Q: The target is a PF11697 family protein from Leptospira, possibly a single domain of it: MIDKDFLLKVYSETEYILYDFPIIIGVNLINSDLDLLLTKKGVSSWAFLTAWNPGSRIFSSEENRRRNQSLKNKLSDYTLLDGAGKRGDWLEESFLVLGLSSNAALELAEDYEQNAVLVGSVGQTSSLLLTTRFR

The starting minibinder is: SLKYPPVKTPRAEELRKKLAKATNPDALLEFLRAHPDATPSEMAYLVATEPNLPVALYAFNYFKEGMTEEEAKDVFRVLKAR

Predicted complex (target, then binder):
């Protein structure tokens, strides 16, 4: 069983990057460059999601790619920006999903067996929501 | 006190160096699958010394499936203390 405090430490030390924008998102931080992007896109809420490595179990690159394609397909009505959760050289491919509500993001994180999901809104600090898998 | 403490042996250090080279999922899986005979103390050493916490967590989750409950508890205490 993974300790909640240990997992929170891992996520707090992770940088959430976007490949096509000079924006780095951190847990529990306001990001004015992200807020500007969201406002220009006409949305207020966002979520940073991945389907990689469910339950913090390592999966192959092929399996992780298939899982992320499945997640992307479920989000076809949303604008997705490609990014990654980054710690040093370790990257986990992810999407910044524009306009996704916190409740919908949490439901998807549950469906893809993730321990947590990062969410936020314009003008607010980002929040790490823990799924029921990580109780 | 730990029944299976992290111990820096030549083999534990060899394993650490190999783990440090595993910078993507396929390389990490290759490393993990290549070492099914790593001892609980060697596993404890790896989770204690791997600077990338997600990688240490992935290694722990992989190795615990081959451990007894007592062994997994000891190795997890090492990881949690990070």
């Amino acid at each position: 069983m993974i300790d909640k405090d240990f997992l929170l430490k891992v996520y707090s030390e992770t940088e959430y990057i976007l490949y096509d924008f000079p924006i780095i998102i951190g847990v529990n931080l306001i990001n004015s460059d992200l807020d500007l992007l969201l406002t220009k896109k006409g949305v207020s809420s966002w979520a940073f999601l991945t389907a990689w490595n469910p339950g913090s179990r390592i999966f192959s690159s092929e399996e992780n790619r298939r899982r992320n394609q499945s997640l992307k397909n479920k989000l076809s009505d949303y604008t997705l920006l490609d990014g990654a959760g980054k710690r040093g050289d370790w990257l986990e491919e992810s999407f910044l999903v524009l306009g996704l509500s916190s409740n919908a993001a949490l439901e998807l994180a549950e469906d893809y067996e993730q321990n947590a999901v990062l969410v936020g809104s314009v003008g607010q600090t980002s929040s790490l929501l823990l799924t029921t898998r990580f109780r | 006190s730990l029944k299976y403490p992290p111990v820096k042996t030549p083999r534990a250090e060899e394993l650490r160096k190999k783990l440090a080279k595993a910078t993507n999922p396929d390389a990490l899986l290759e490393f993990l699958r290549a070492h099914p005979d790593a001892t609980p103390s060697e596993m404890a050493y790896l989770v204690a010394t791997e600077p990338n916490l997600p990688v240490a967590l992935y290694a722990f989750n992989y190795f615990k499936e081959g451990m007894t409950e007592e062994e997994a508890k000891d190795v997890f205490r090492v990881l949690k203390a990070r």

Where do they meet?

A: Binder helix 2 lies against the target's W52, I58, S61 and W90. Helix 4 spans the target's N53–I58 loop, strand residues R87, W90 and E92, and helical F6 and V10, while helix 5 approaches target D3 and F6. All structures and binding changes here come from prediction, not laboratory measurement.

Q: How does the mutant D26N/R82Y fare, with substitutions in helix 2 and at the binder's C-terminus?

A: Predicted affinity is lower. N26 keeps a hydrogen bond to the backbone of target S61, but trades the bond to its side chain for one to target E62. Y82 only grazes target K9, where R82 made a backbone hydrogen bond, and packing against target V10 and D3 is lost. Either substitution could be responsible.

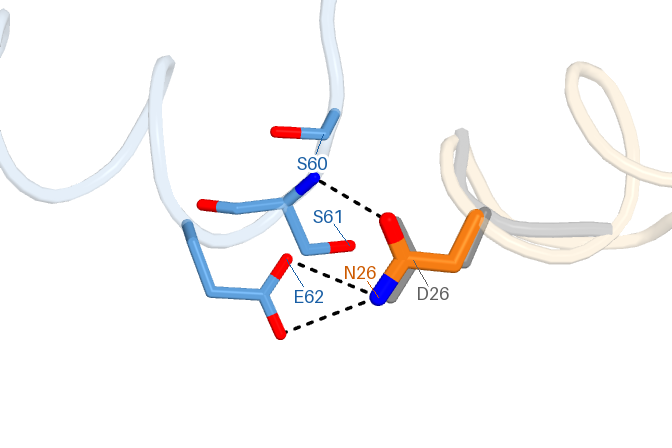
D26N beside target S60, S61 and E62, with the old side chain gray, the new one orange and target residues blue. The close-ups each come from a single predicted structure, whose polar contacts are dashed; some don't hold up in repeat predictions, and the text doesn't count them.

Q: What about L79R, in helix 5?

A: It lowers predicted affinity. Arginine still touches target F6, but a charged side chain probably suits that ring less well than leucine does. Binder K80 also stops packing against target D3. The starting design remains the template.

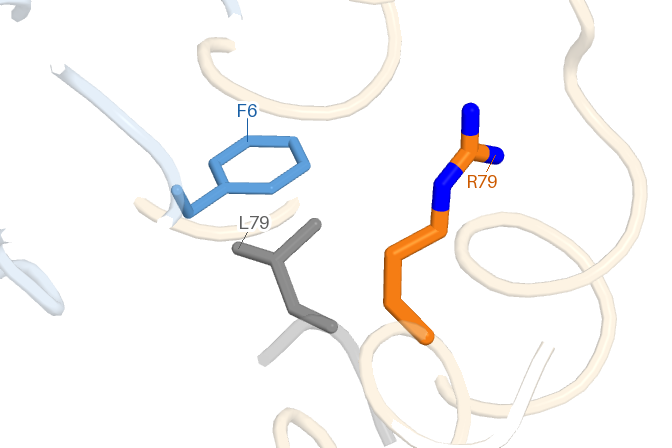
L79R with target F6.

Q: And L53I, in helix 4?

A: Predicted affinity is about the same. Isoleucine retains leucine's contacts with target F6 and R87 but loses K9 and V10, while binder F76 gains F6. Either hydrophobic shape seems acceptable, and the template keeps leucine.

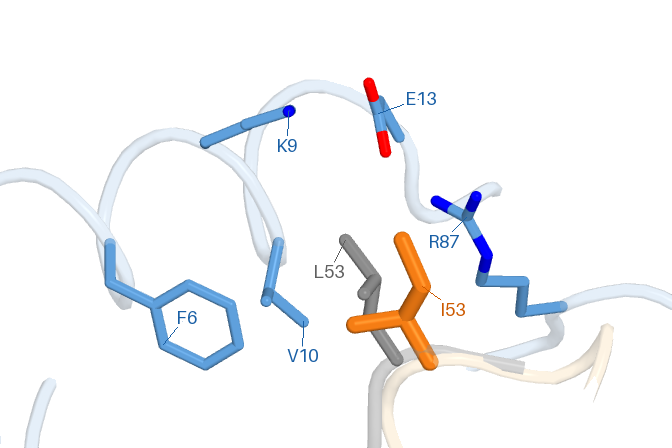
L53I among target F6, K9, V10, E13 and R87.

Q: What happens with L29F/Y58N, in helices 2 and 4?

A: Predicted affinity is much lower, and the binder can no longer be placed reliably. In the template, L29 rests against target I58, F59 and S60, while Y58 covers the target's loop and W90 and hydrogen-bonds to N53 and E92. Phenylalanine may crowd the first spot, or asparagine may leave the second bare.

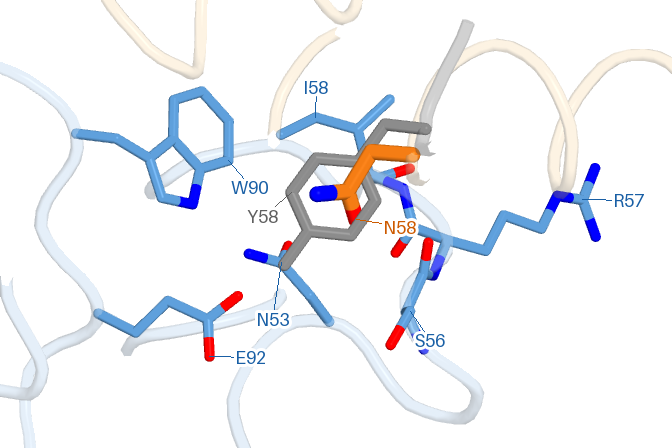
Y58N with target N53, S56, R57, I58, W90 and E92.

Q: How about P25W/D26S, neighbors in helix 2?

A: This mutant has far lower predicted affinity. W25 keeps proline's contacts with target W52, I58 and W90, reaches E92 and hydrogen-bonds to the L91 backbone. But S26 lacks aspartate's bond to the target S61 backbone, and binder Y58 loses its bond to target N53 and its packing against W90. The bulky indole may disturb Y58, though the serine could also contribute.

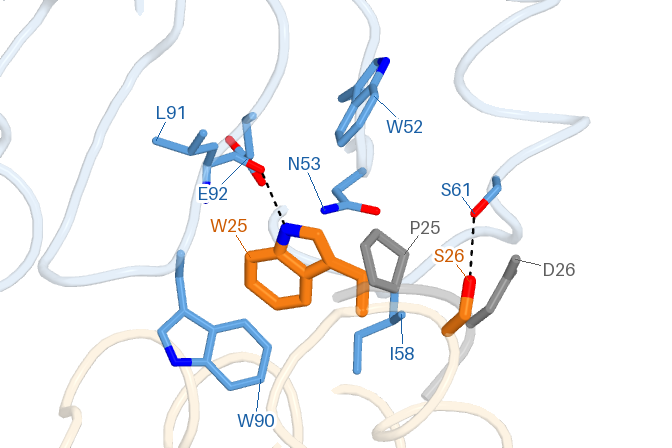
P25W/D26S near target W52, N53, I58, S61, W90, L91 and E92.

Q: What does P25D/Y58L do?

A: Predicted affinity is higher, and this mutant becomes the template. D25 preserves proline's packing and adds hydrogen bonds to target W52 and N53. L58 gives up tyrosine's bonds to target N53 and E92, yet still lies against the loop and W90. Aspartate plausibly takes over the polar role while leucine covers the hydrophobic surface, but their shares cannot be separated here.

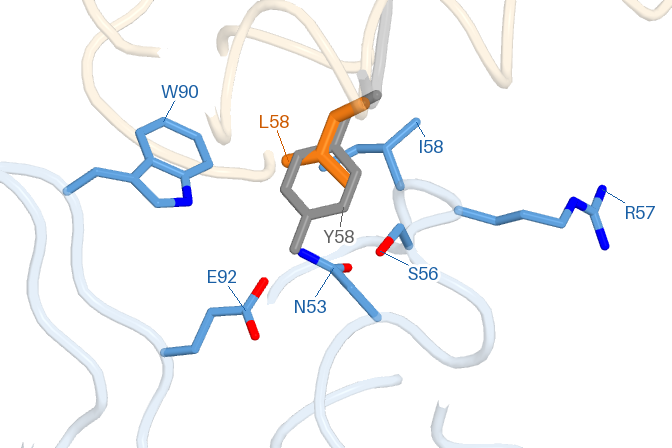
Y58L with target N53, S56, R57, I58, W90 and E92.

Q: And E65Y/L79Q, in helices 4 and 5?

A: Predicted affinity falls sharply, leaving the binding arrangement uncertain. Binder E65 forms a salt bridge with target R57, which tyrosine cannot make, and glutamine puts a polar amide where L79 meets target F6. Both are plausible costs.

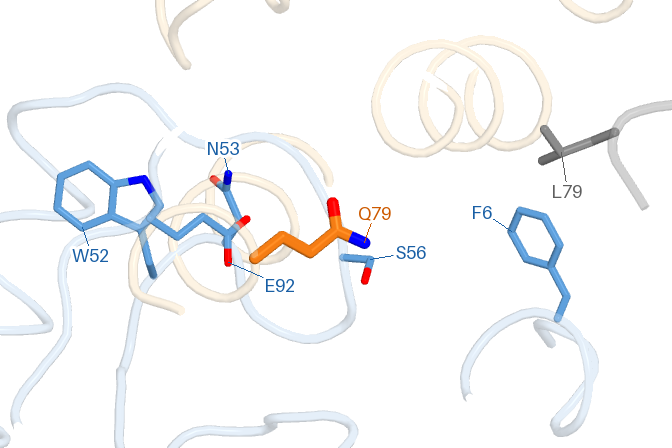
L79Q overlaid on the template's pose, with target F6, W52, N53, S56 and E92.

Q: What about L28I, in helix 2?

A: Much lower predicted affinity results, with no dependable model of the complex. L28 sits against target I58 and W90. Isoleucine is the same size but branches nearer the backbone, which may spoil the fit or the helix. With the placement uncertain, contacts cannot settle which.

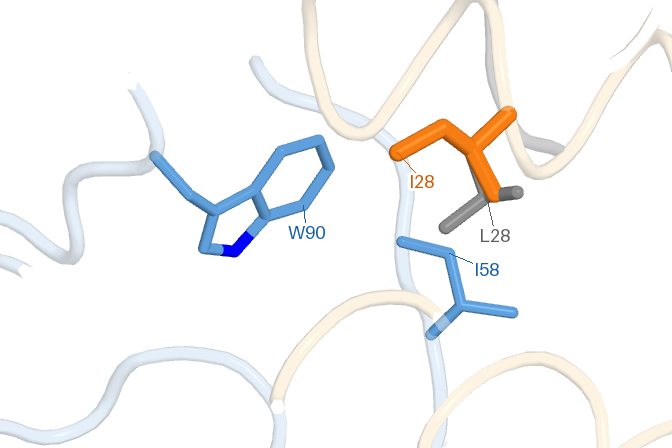
L28I overlaid on the template's pose, with target I58 and W90.

Q: How does P54Y, in helix 4, compare?

A: Its predicted affinity is higher. Proline touches only target R87, whereas tyrosine also reaches V10, S56, W90 and E92, and hydrogen-bonds to S56, R87 and E92. A ring with a polar tip seems well matched to this mixed surface, even though binder D25 now sits near the like charge of target E92. Y54 joins D25 and L58 in the template.

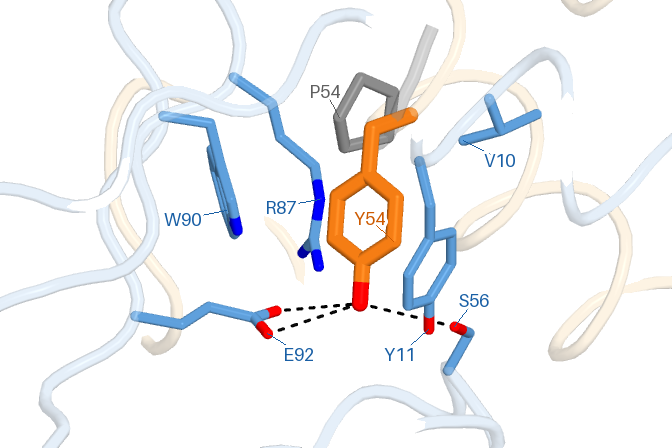
P54Y among target V10, Y11, S56, R87, W90 and E92.

Q: And H35N, in a binder loop?

A: Predicted affinity is essentially unchanged. Neither histidine nor asparagine makes lasting contact with the target, which probably explains the indifference. The template keeps H35.

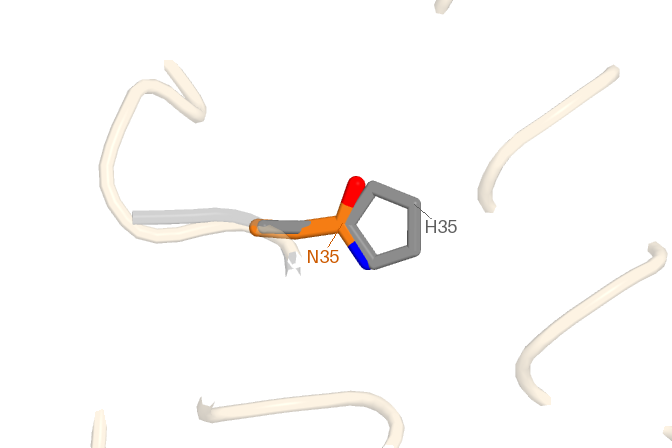
H35N, with no target residue close enough to draw.

Q: What does L58F do?

A: It gives far lower predicted affinity. Phenylalanine keeps leucine's contacts with target S56, I58 and W90 and adds N53, but binder D25 stops packing against target W52, and binder Y54 against target S56. With D25 and Y54 present, a ring at 58 may crowd its neighbors.

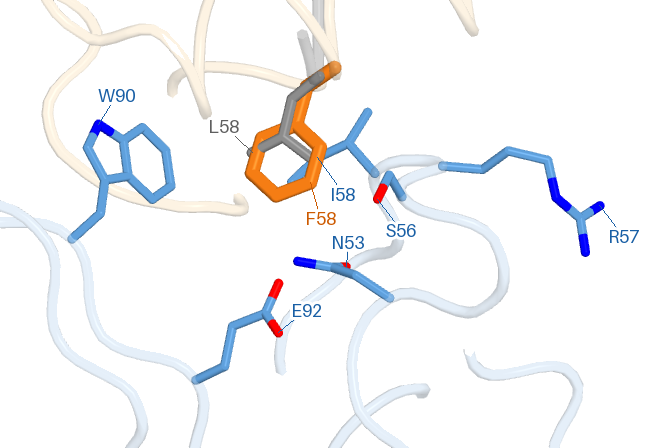
L58F with target N53, S56, R57, I58, W90 and E92.

Q: What about D25I?

A: Predicted affinity is lower. Isoleucine lies against target I58, S61 and W90 but cannot make aspartate's hydrogen bonds to W52 and N53. Binder Y54 also loses its hold on target S56 and W90. Those polar interactions appear to be worth more than removing the repulsion from target E92.

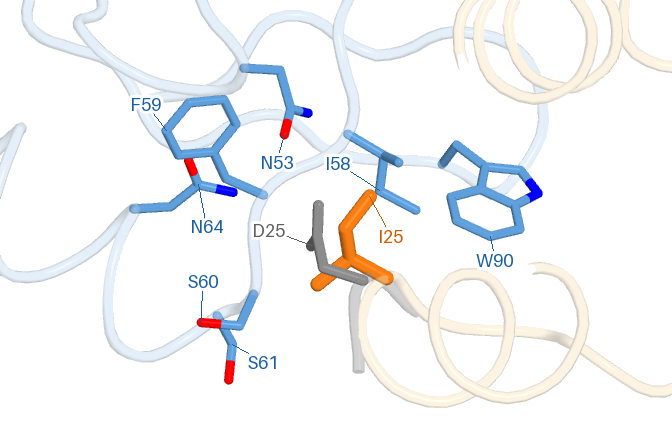
D25I with target N53, I58, F59, S60, S61, N64 and W90.

Q: How does L58A/R82W fare?

A: Predicted affinity drops steeply. Alanine merely brushes target S56, abandoning leucine's contacts with I58 and W90, and binder D25 loses its bond to target N53. W82 leans against target K9 without the backbone hydrogen bond. Uncovering the hydrophobic patch is a likely cost, but the tryptophan may matter too.

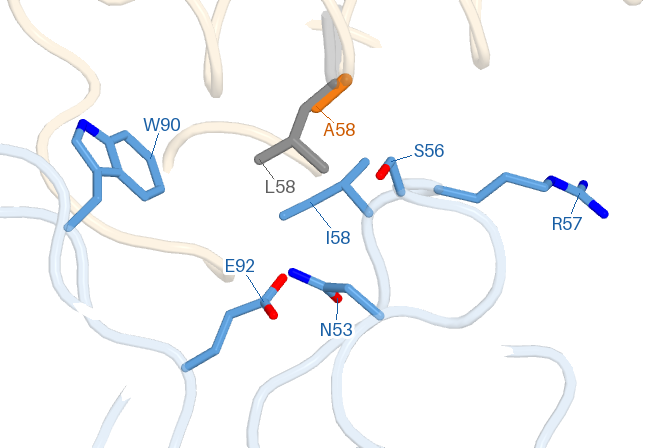
L58A with target N53, S56, R57, I58, W90 and E92.

Q: And K80R/R82P, near the binder's C-terminus?

A: For this mutant, predicted affinity is much lower. R80 hardly reaches target D3, so lysine's salt bridge disappears although the charge is conserved. P82 loses the hydrogen bond to target K9, and binder L53 lets go of target V10. Together the substitutions seem to loosen this edge of the interface.

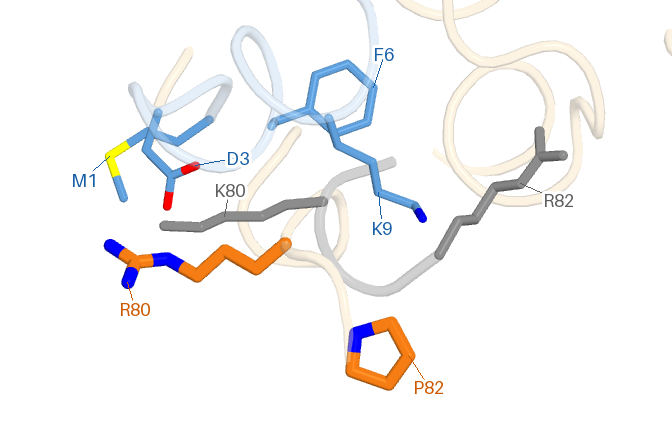
K80R/R82P near target M1, D3, F6 and K9.

Q: What does D26N do alone?

A: Predicted affinity holds about level, and the template keeps D26. Asparagine loses the bond to the side chain of target S61 but retains the packing and the backbone bond, so the charge appears dispensable. That points toward R82Y as the cost in D26N/R82Y, although the templates differ.

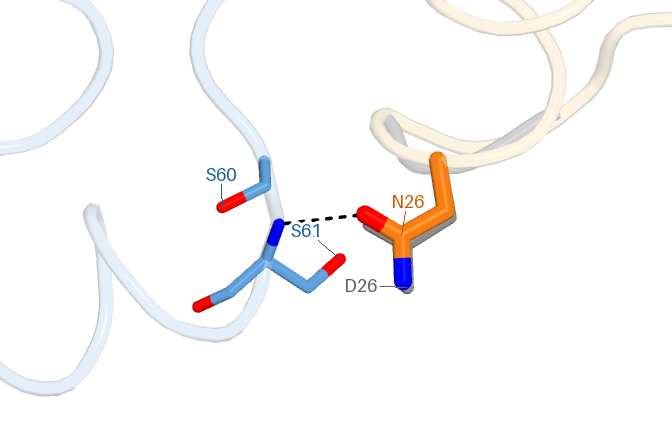
D26N beside target S60 and S61.

Q: How about L28F/R82D?

A: Predicted affinity is far lower. F28 touches target I58 and W90 as leucine does, but D82 makes only glancing contact with target K9, without the backbone bond. Binder Y54 loses its hydrogen bond to target S56, and binder L53 its contact with target V10. Extra bulk at 28 or the altered terminus could be responsible.

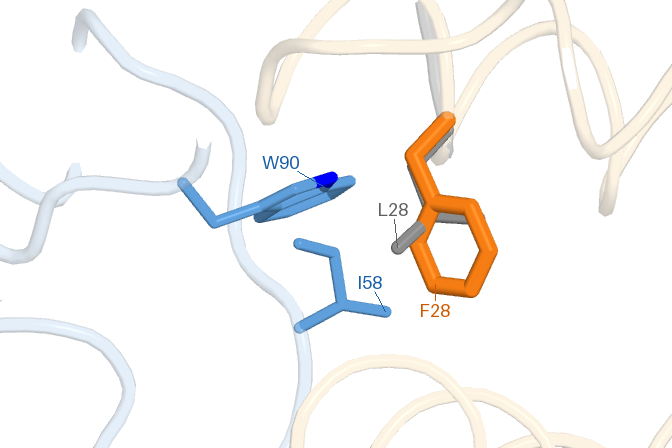
L28F with target I58 and W90.

Q: And D25A/F60Q, in helices 2 and 4?

A: There is a large fall in predicted affinity, and the binder's position becomes uncertain. Alanine cannot supply D25's hydrogen bonds to target W52 and N53, and glutamine replaces the ring that rests against target M1. The result agrees with D25I, but does not isolate either substitution.

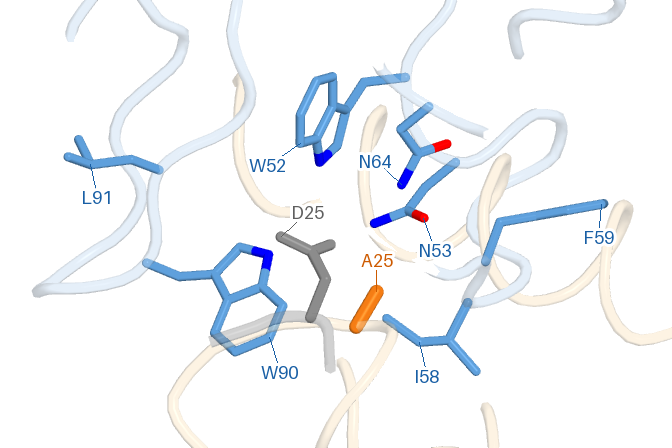
D25A overlaid on the template's pose, with target W52, N53, I58, F59, N64, W90 and L91.

Q: Which design comes out best overall?

A: P25D/P54Y/Y58L, with much higher predicted affinity than the starting design and a confidently modelled interface. Its sequence is: SLKYPPVKTPRAEELRKKLAKATNDDALLEFLRAHPDATPSEMAYLVATEPNLYVALLAFNYFKEGMTEEEAKDVFRVLKAR

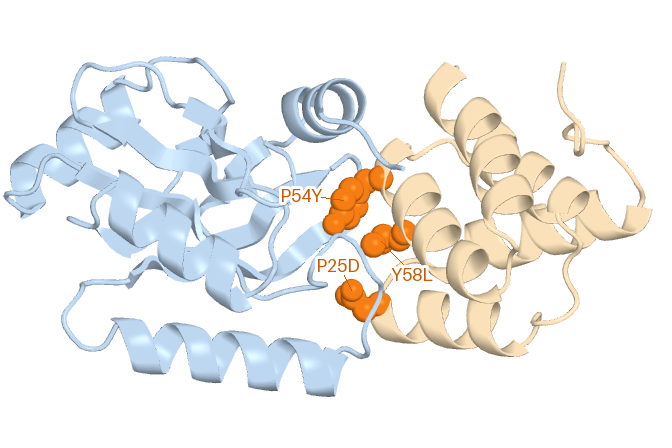
The final complex, with the target pale blue, the binder pale orange and side chains that differ from the start as orange spheres.

Q: So what does this target want from a binder?

A: The predictions favor a closely fitted hydrophobic center with polar partners alongside. Binder leucines at 28 and 58 cover target I58 and W90, supported by L29 and V55. Aspartate at 25 hydrogen-bonds to target W52 and N53, and tyrosine at 54 combines packing with bonds to target S56, R87 and E92. Position 26 accepts aspartate or asparagine against target S61.

Around target F6, they favor leucine at binder 79 and either leucine or isoleucine at 53. Keeping binder F60, E65, K80 and R82 is prudent, although each is changed only alongside another substitution.

The predictions argue against isoleucine at 25 or 28, arginine at 79, and phenylalanine at 58 once D25 and Y54 are present. Small side chains at 58 also look unfavorable, though only in paired mutants. Added contacts seem to help only when the neighboring side chains keep their key interactions.